Fitting a nanobody to an ABM domain protein from Bacillales

A glutamate sits on a helix of our target, an ABM domain-containing protein from Bacillales, with hydroxyl and basic side chains from a nanobody gathered around it. Every structure and binding outcome we discuss is computed, and none has been measured.

Here is the target: MSALITMALYQPHEGKEEQLNEVLRNHIKTLEAENLITSREPIRARAANGTVIEIFEWRSEQAKDAAHESPGVMRVWNEIMEIAEIKSLSSLGEANHPFPNFAPYTV

And here is the starting nanobody: EVQLVESGGGLVQPGGSLTLSCAASGFTLSIMDIAWYRQAPGKKRELVAFITSKGTPDYMDSVKGRFTISRDNAKNSVYLQMNSLRAEDTAVYYCAAFDRETFARSWGQGTLVTVSS

Predicted complex (target, then binder):
């Protein structure tokens, strides 16, 4: 049983950048409040194409699975999916670089 | 080809009830999270309710206590029971299914619900 680090990528729909920022203000807080993530400091970044990256650490695989059954977490995720597209790491041009740089992203 | 088909919409008086159905073909709903959305004329599409693959439901505050989402995996279908309908519930209702691993979404074509005297 071990912790997992996740990189979540959200590409906002055109014109939805501010709405995504507002939703993400509560995403990590919600995970923390439900004791689903460790105390490792999350990182938020933005790629050149506007995709937002959130990096955080699940306490365990079981915690990750439990997030999918949490109404509070699912509300946040459904809201994100309405205003953004969930993307793979390979969708980023930066992924072709051995030392990729990203702008800091503030919620 | 994979398809979601909504049905059960129609004209109903305020205070009435309708049951919406979302039936899948070409893929299995039991491993998908399913959401109902609605879009009223001139408004943005909004989430109404969802049910996880393990059967955990949730509802937006505007419908809580009046709507019930359920799934019947044997029929590869999800239902939205709508009670105590109000004029503001008038909208096209869509179901959407998404894969938990990939977040890929499949949409239905929508079914119209009109609540009017």
């Amino acid at each position: 049983m071990s912790a997992l680090i996740t990189m979540a990528l959200y590409q906002p729909h055109e014109g939805k950048e501010e709405q995504l920022n507002e939703v993400l203000r509560n995403h990590i807080k919600t995970l923390e409040a439900e004791n689903l993530i460790t105390s490792r400091e999350p990182i938020r970044a933005r790629a050149a194409n506007g995709t937002v990256i959130e990096i955080f650490e699940w306490r365990s695989e079981q915690a990750k699975d439990a997030a999918h059954e949490s109404p509070g977490v699912m509300r946040v995720w459904n809201e994100i999916m309405e205003i953004a597209e969930i993307k793979s790491l390979s969708s980023l041009g930066e992924a072709n670089h051995p030392f990729p740089n990203f702008a800091p992203y503030t919620v | 080809e994979v398809q979601l088909v909504e049905s059960g919409g129609g004209l109903v008086q305020p205070g009435g009830s309708l049951t919406l159905s979302c039936a899948a073909s070409g893929f299995t709903l039991s491993i998908m999270d399913i959401a109902w959305y609605r879009q009223a004329p001139g408004k943005k599409r909004e989430l109404v309710a969802f049910i996880t693959s393990k059967g955990t439901p949730d509802y937006m505050d505007s419908v809580k206590g009046r709507f019930t989402i359920s799934r019947d995996n044997a029929k590869n279908s999800v239902y939205l029971q709508m009670n105590s309908l109000r004029a503001e519930d008038t909208a096209v209702y869509y179901c959407a299914a998404f894969d938990r691993e990939t977040f890929a979404r499949s949409w239905g074509q929508g079914t119209l619900v009109t609540v009017s005297s």

Numbering runs sequentially along each chain, with no antibody scheme. Our glutamate is the target's E69, met by T52, K54 and T56 from the binder's CDR2 loop and R100 from CDR3. The binder's F50 lies against target P71 and M74, its D58 pairs with target R75, and its F98, F103 and R105 gather around target M81. Each design makes one or two replacements in the best binder so far, which we call the template.

1. We begin with T56W and D58M, both in CDR2, and against the starting template the prediction is far worse. In the template, T56 hydrogen-bonds to target E69, while D58 rests on target P71 and forms a salt bridge with R75. The replacements remove both the hydroxyl and the negative charge. The variant cannot be placed reliably on the target, so losing those polar contacts is only a plausible cause, and we cannot divide the blame.

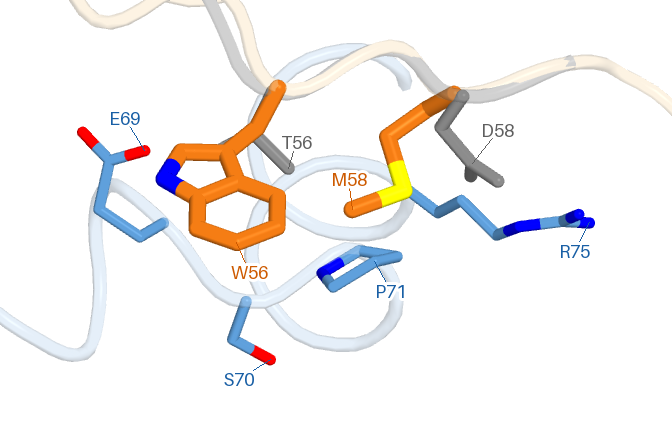
T56W and D58M laid onto the template's pose near target E69, S70, P71 and R75, with old side chains gray, new ones orange and target residues blue. Dashes in these pictures mark polar contacts in a single prediction; the text follows the consensus of the predictions, so the two can differ.

2. For this binder, P57T is predicted to help binding. Neither proline nor threonine keeps a contact with the target here, so contacts do not explain the gain. The position lies between the binder's T56 and D58, and releasing proline's backbone constraint may let those neighbors settle more comfortably. P57T joins the template.

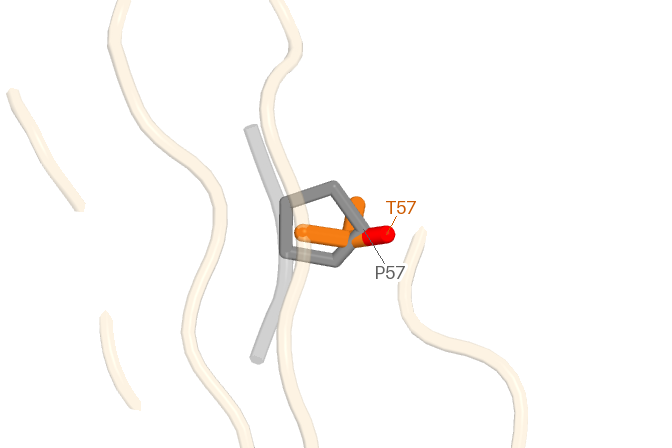
P57T, with no target residue close enough to be drawn.

3. Introduced into this binder, K54R is a neutral change for predicted binding. The CDR2 lysine leans against target E69, and arginine does the same. Both are long and positively charged, and the broader head of arginine finds no new partner. We keep lysine.

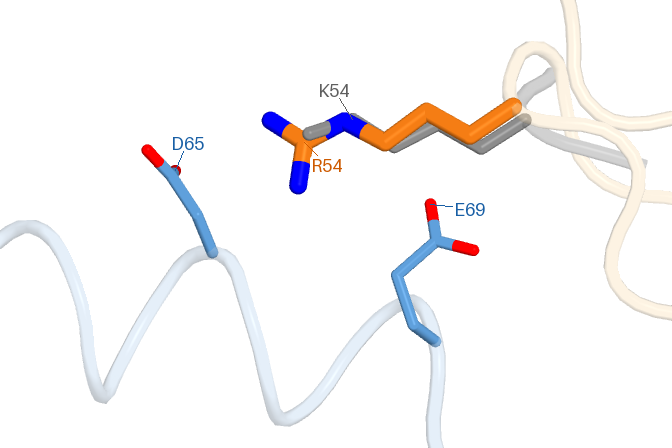
K54R beside target D65 and E69.

4. Compared with the template, Y59L with R100L is computed to be worse. Position 59 in CDR2 only grazes target R75, before and after. In CDR3, leucine preserves R100's packing against target H68 but cannot form its salt bridge with E69. Elsewhere, the binder's F103 loses target W77 and M81, while its M60 gains contact with target R75. The missing charge is a reasonable suspect, though the pair does not isolate it. Neither replacement stays.

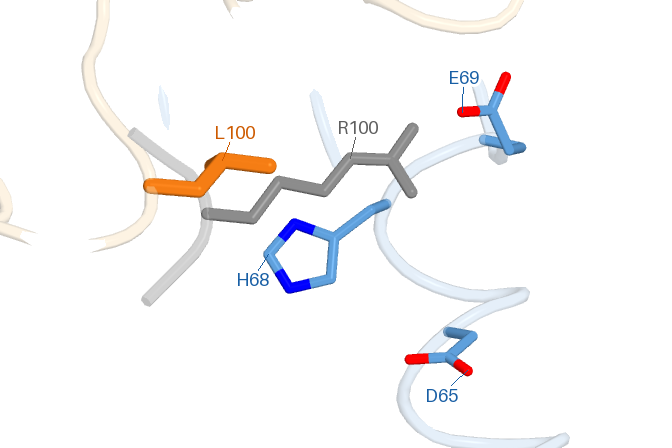
R100L with target D65, H68 and E69.

5. For this binder, R105K is expected to hinder binding. The CDR3 arginine hydrogen-bonds to the backbone of target M81 and forms a salt bridge with E82, whereas lysine hardly reaches either. Since the charge is unchanged, the likely difference is arginine's longer reach and its forked guanidinium group, which can serve neighboring partners at once. Arginine stays.

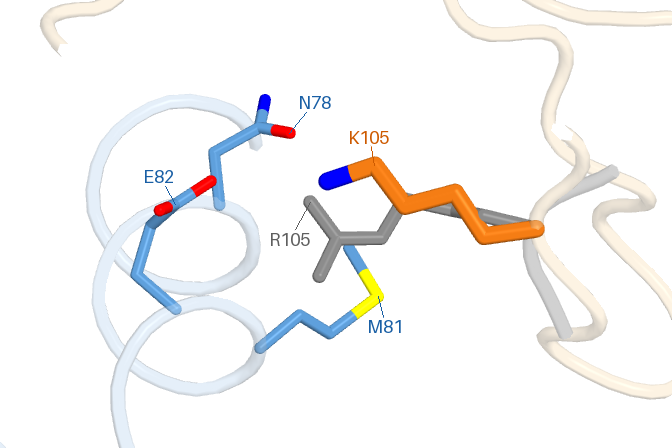
R105K with target N78, M81 and E82.

6. Introduced together, I34L and F98L are a predicted improvement for binding. Position 34 in CDR1 makes no lasting target contact in either form. At 98 in CDR3, leucine lies against target M81 just as phenylalanine does, keeping a nonpolar partner for the methionine. The contacts show neither why this design gains nor which replacement matters. We carry both forward.

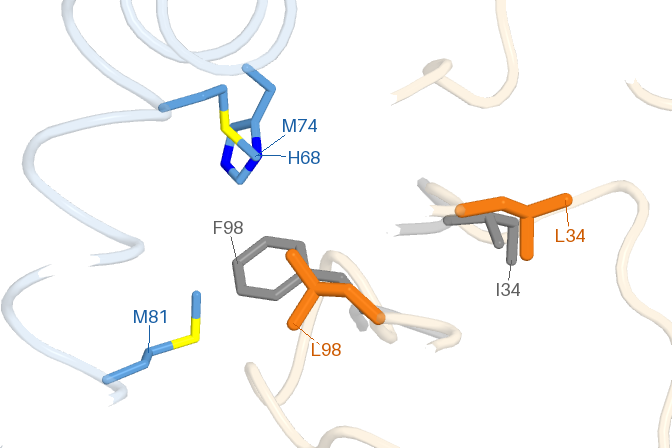
I34L and F98L, shown with target H68, M74 and M81.

7. Set against the template, K54R with F103S comes out far worse in the prediction. Position 54 still leans on target E69. F103 in CDR3, however, spans target H68, W77, M81 and I86, and serine retains only I86. A new contact between framework Y37 and target E82 does not compensate. Because K54R alone is neutral in design 3, the likely cause is a small polar side chain leaving this largely hydrophobic patch uncovered. We drop both.

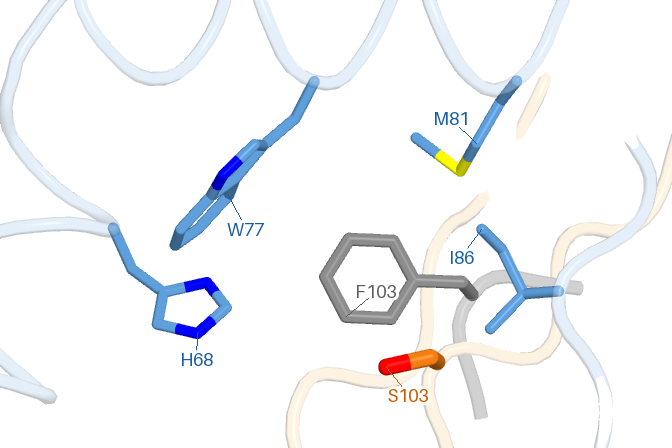
F103S among target H68, W77, M81 and I86.

8. For this binder, A104K helps modelled binding. Neither the alanine nor the lysine at this CDR3 position holds a consistent target contact in this comparison, so we have no direct explanation. An added positive charge might suit the acidic stretch around target E82 and E85. A104K enters the template.

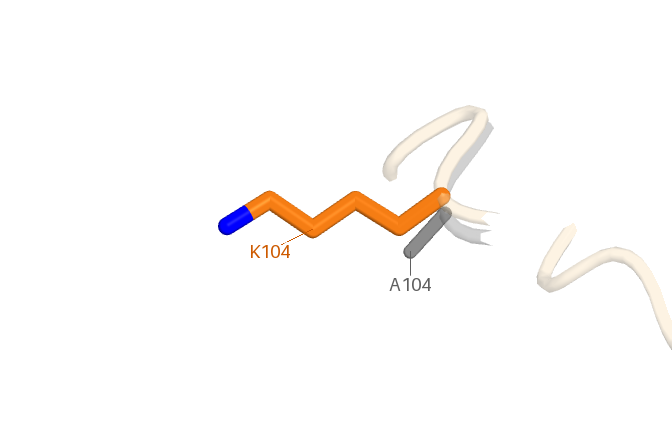
A104K, with no target residue near enough to show.

9. Brought in as a pair, M32Y and S53L are an improvement for computed binding. Neither position, 32 in CDR1 or 53 in CDR2, engages the target steadily before or after. What changes is the binder's R100, which gains a hydrogen bond to the backbone of target H68. That suggests an indirect adjustment of the loops, which we cannot assign to either replacement. Both go forward.

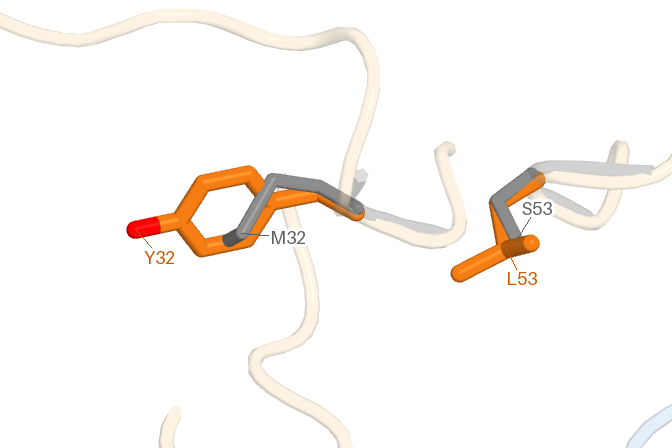
M32Y and S53L, with no target residue within drawing distance.

10. Relative to the template, T52Y is predicted to be far worse. This CDR2 threonine both touches and hydrogen-bonds to target E69. Tyrosine spreads across target H68, E69 and M74, but gives up the hydrogen bond. Its neighbors suffer too: binder T56 loses its own bond to E69, and both F50 and T56 come away from target P71. The ring seems too bulky for the loop to sit close, so we keep threonine.

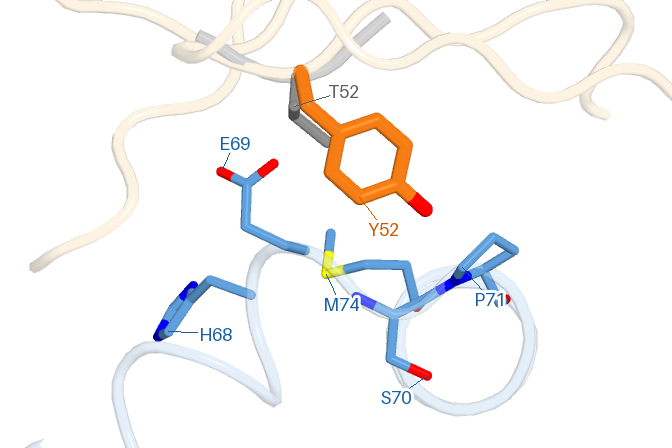
T52Y with target H68, E69, S70, P71 and M74.

11. For the binder as it now stands, K54R is predicted to be binding-neutral. Arginine again takes over lysine's contact with target E69 and adds nothing, even with leucine now next door at binder position 53. The template is unchanged.

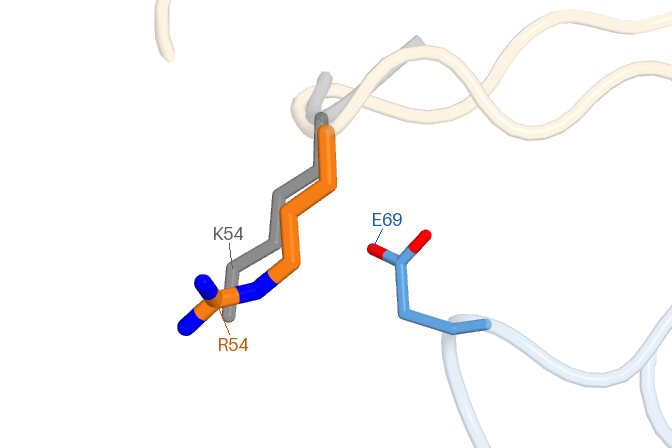
K54R next to target E69.

12. Introduced into this binder, Y32R with K54L is a neutral change for expected binding. Position 32 still has no regular target partner. Leucine at 54 keeps the packing against target E69, and a backbone hydrogen bond to that glutamate appears. Lysine's charge may therefore be dispensable, although the two replacements could be offsetting each other. Neither is adopted.

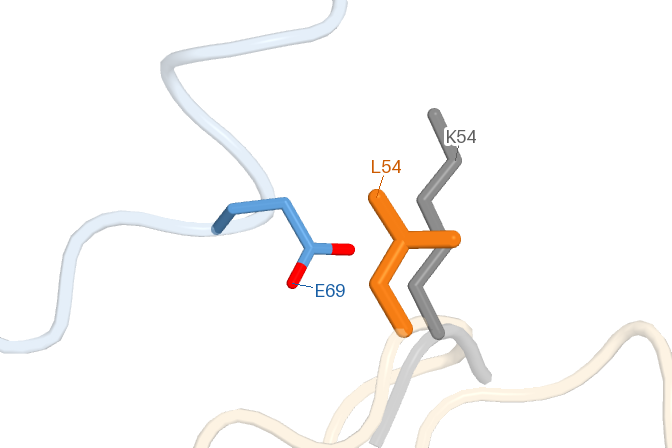
K54L alongside target E69.

13. Against the template, G55R is computed to be about equivalent. Neither glycine nor arginine at this CDR2 position settles against the target. The binder's R100 loses its hydrogen bond to the backbone of target H68 at no evident cost, which cautions us against making that bond the whole explanation for design 9. Glycine stays.

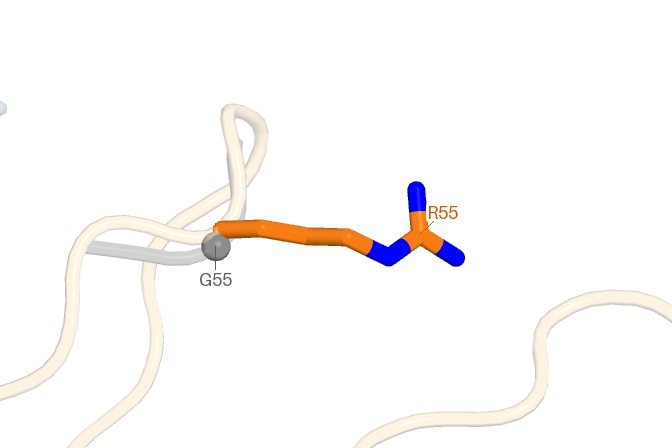
G55R, with no target residue close enough to appear.

14. For this binder, T52W with F103M is predicted to hinder binding severely. Tryptophan bonds to the backbone of target H68 and lies against E69, P71 and M74, but threonine's hydrogen bond to E69 is gone. Binder K54 and T56 also lose their holds on E69, and F50 leaves target P71. Methionine at 103 keeps target W77, M81 and I86 while losing H68. The CDR2 disruption resembles design 10, though this pair alone cannot separate the effects. We take neither.

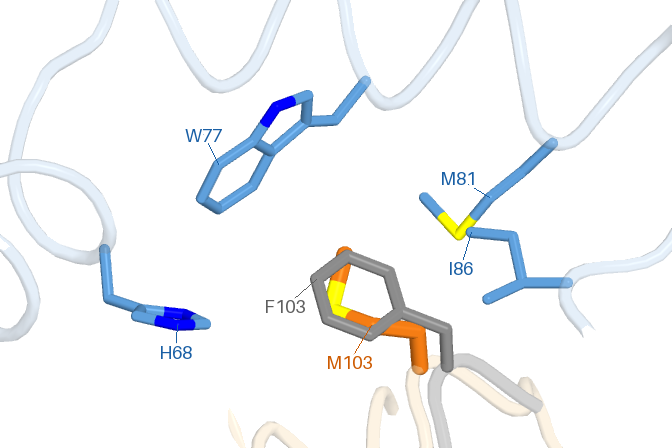
F103M with target H68, W77, M81 and I86.

15. Introduced into this binder, L98F, a return to the starting residue, is a neutral change for modelled binding. The ring touches target M74 as well as M81, and binder R105 gains a hydrogen bond to target N78. In exchange, binder F103 loses target M81, and R100 loses its bond to the target's H68 backbone. Either hydrophobic residue appears to serve here, and leucine remains.

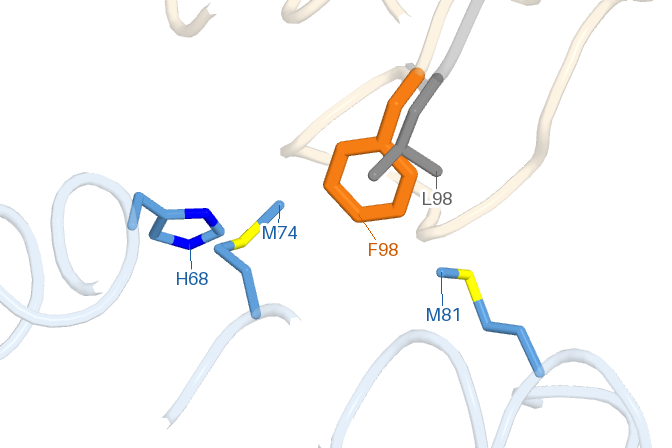
L98F near target H68, M74 and M81.

16. Compared with the template, K54L alone is roughly equivalent in the prediction. Leucine rests against target E69 as lysine does. With no second replacement to mask it, this result suggests that the positive charge contributes little, despite the glutamate beside it. We stay with the template.

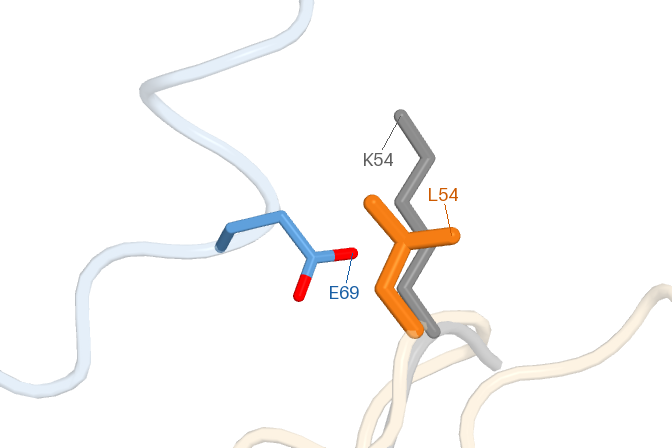
K54L with target E69.

17. For this binder, K54D is expected to be binding-neutral. Aspartate brings a negative charge close to target E69, yet keeps the packing and adds a backbone hydrogen bond to it, while binder R100 loses its bond to the target's H68 backbone. Perhaps solvent screens the charges here, which would fit the similar results for basic, nonpolar and acidic side chains. Lysine is retained.

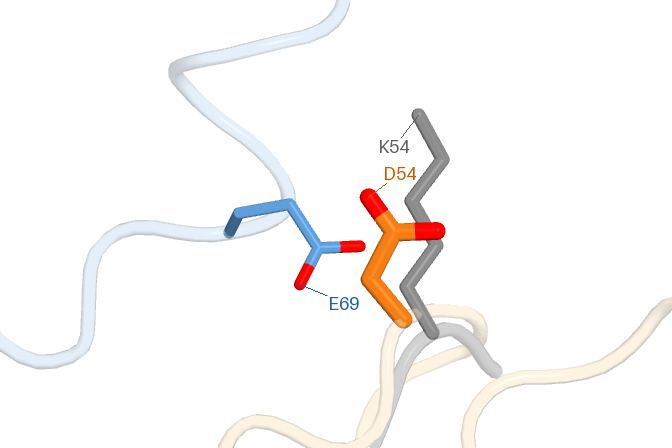
K54D beside target E69.

18. Introduced on its own, F103M is a neutral change for predicted binding. Methionine gives up target H68 but still covers W77, M81 and I86, so a sizable nonpolar side chain seems sufficient without an aromatic ring. This also points to T52W as the main source of the loss in design 14. The template keeps phenylalanine.

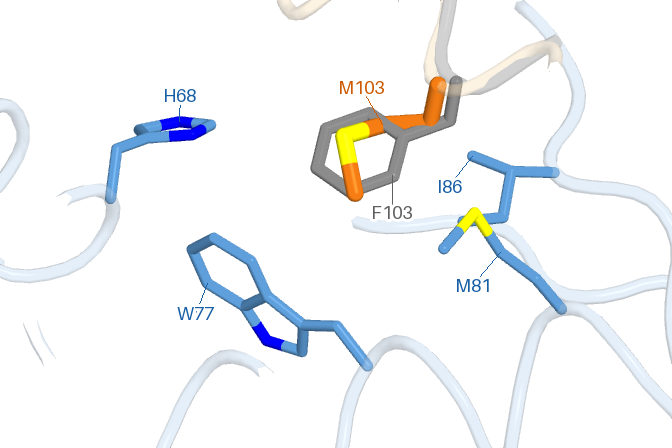
F103M among target H68, W77, M81 and I86.

19. Against the template, D33W is predicted to be worse. The CDR1 aspartate only brushes target M74, whereas tryptophan lies against H68, M74 and W77 and hydrogen-bonds to the H68 backbone. Meanwhile, binder R100 loses both its bond to that backbone and its salt bridge with target E69, and binder F103 loses target H68. The large ring appears to win its contacts by displacing more useful ones, so aspartate stays.

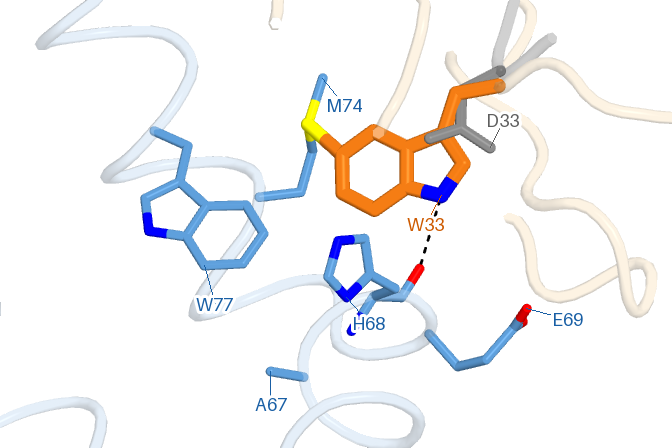
D33W with target A67, H68, E69, M74 and W77.

The best binder overall is design 9, which carries M32Y, I34L, S53L, P57T, F98L and A104K. Its predicted binding is far better than that of the starting nanobody, and its interface is modelled with confidence.

Here is its sequence: EVQLVESGGGLVQPGGSLTLSCAASGFTLSIYDLAWYRQAPGKKRELVAFITLKGTTDYMDSVKGRFTISRDNAKNSVYLQMNSLRAEDTAVYYCAALDRETFKRSWGQGTLVTVSS

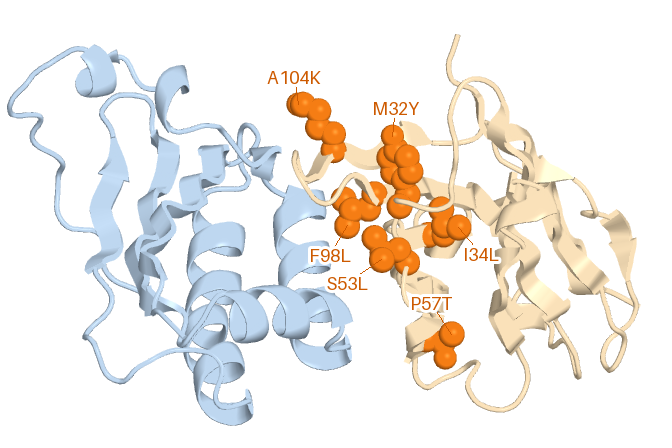
The whole final complex, with the target pale blue, the binder pale orange and the side chains that differ from the start as orange spheres.

So what does this target want? Around target E69, the predictions favor small hydrogen-bonding side chains, the binder's T52 and T56, together with a salt bridge from R100. Alongside them, binder F50 covers target P71 and M74, and D58 supplies an acid for target R75. The evidence is firmest for T52, since T56, D58 and R100 change only in paired replacements and F50 is never varied.

On the target patch formed by W77, M81 and I86, the predictions favor a large hydrophobic residue at binder position 103, phenylalanine or methionine, with leucine or phenylalanine at 98. They prefer arginine at 105, reaching both target E82 and the M81 backbone. In the final model, binder K104 also pairs with target E85, framework R45 pairs with target E82, and framework Y37 and L47 meet target N78.

The predictions argue against bulky rings at binder position 52, tryptophan at 33, lysine at 105 and, most likely, serine at 103, while position 54 accepts either charge or none. Most of the replacements carried forward have no steady target contact when introduced. The favored approach is therefore to preserve the polar contacts and the hydrophobic cover, and to look for gains in the loop residues beside them.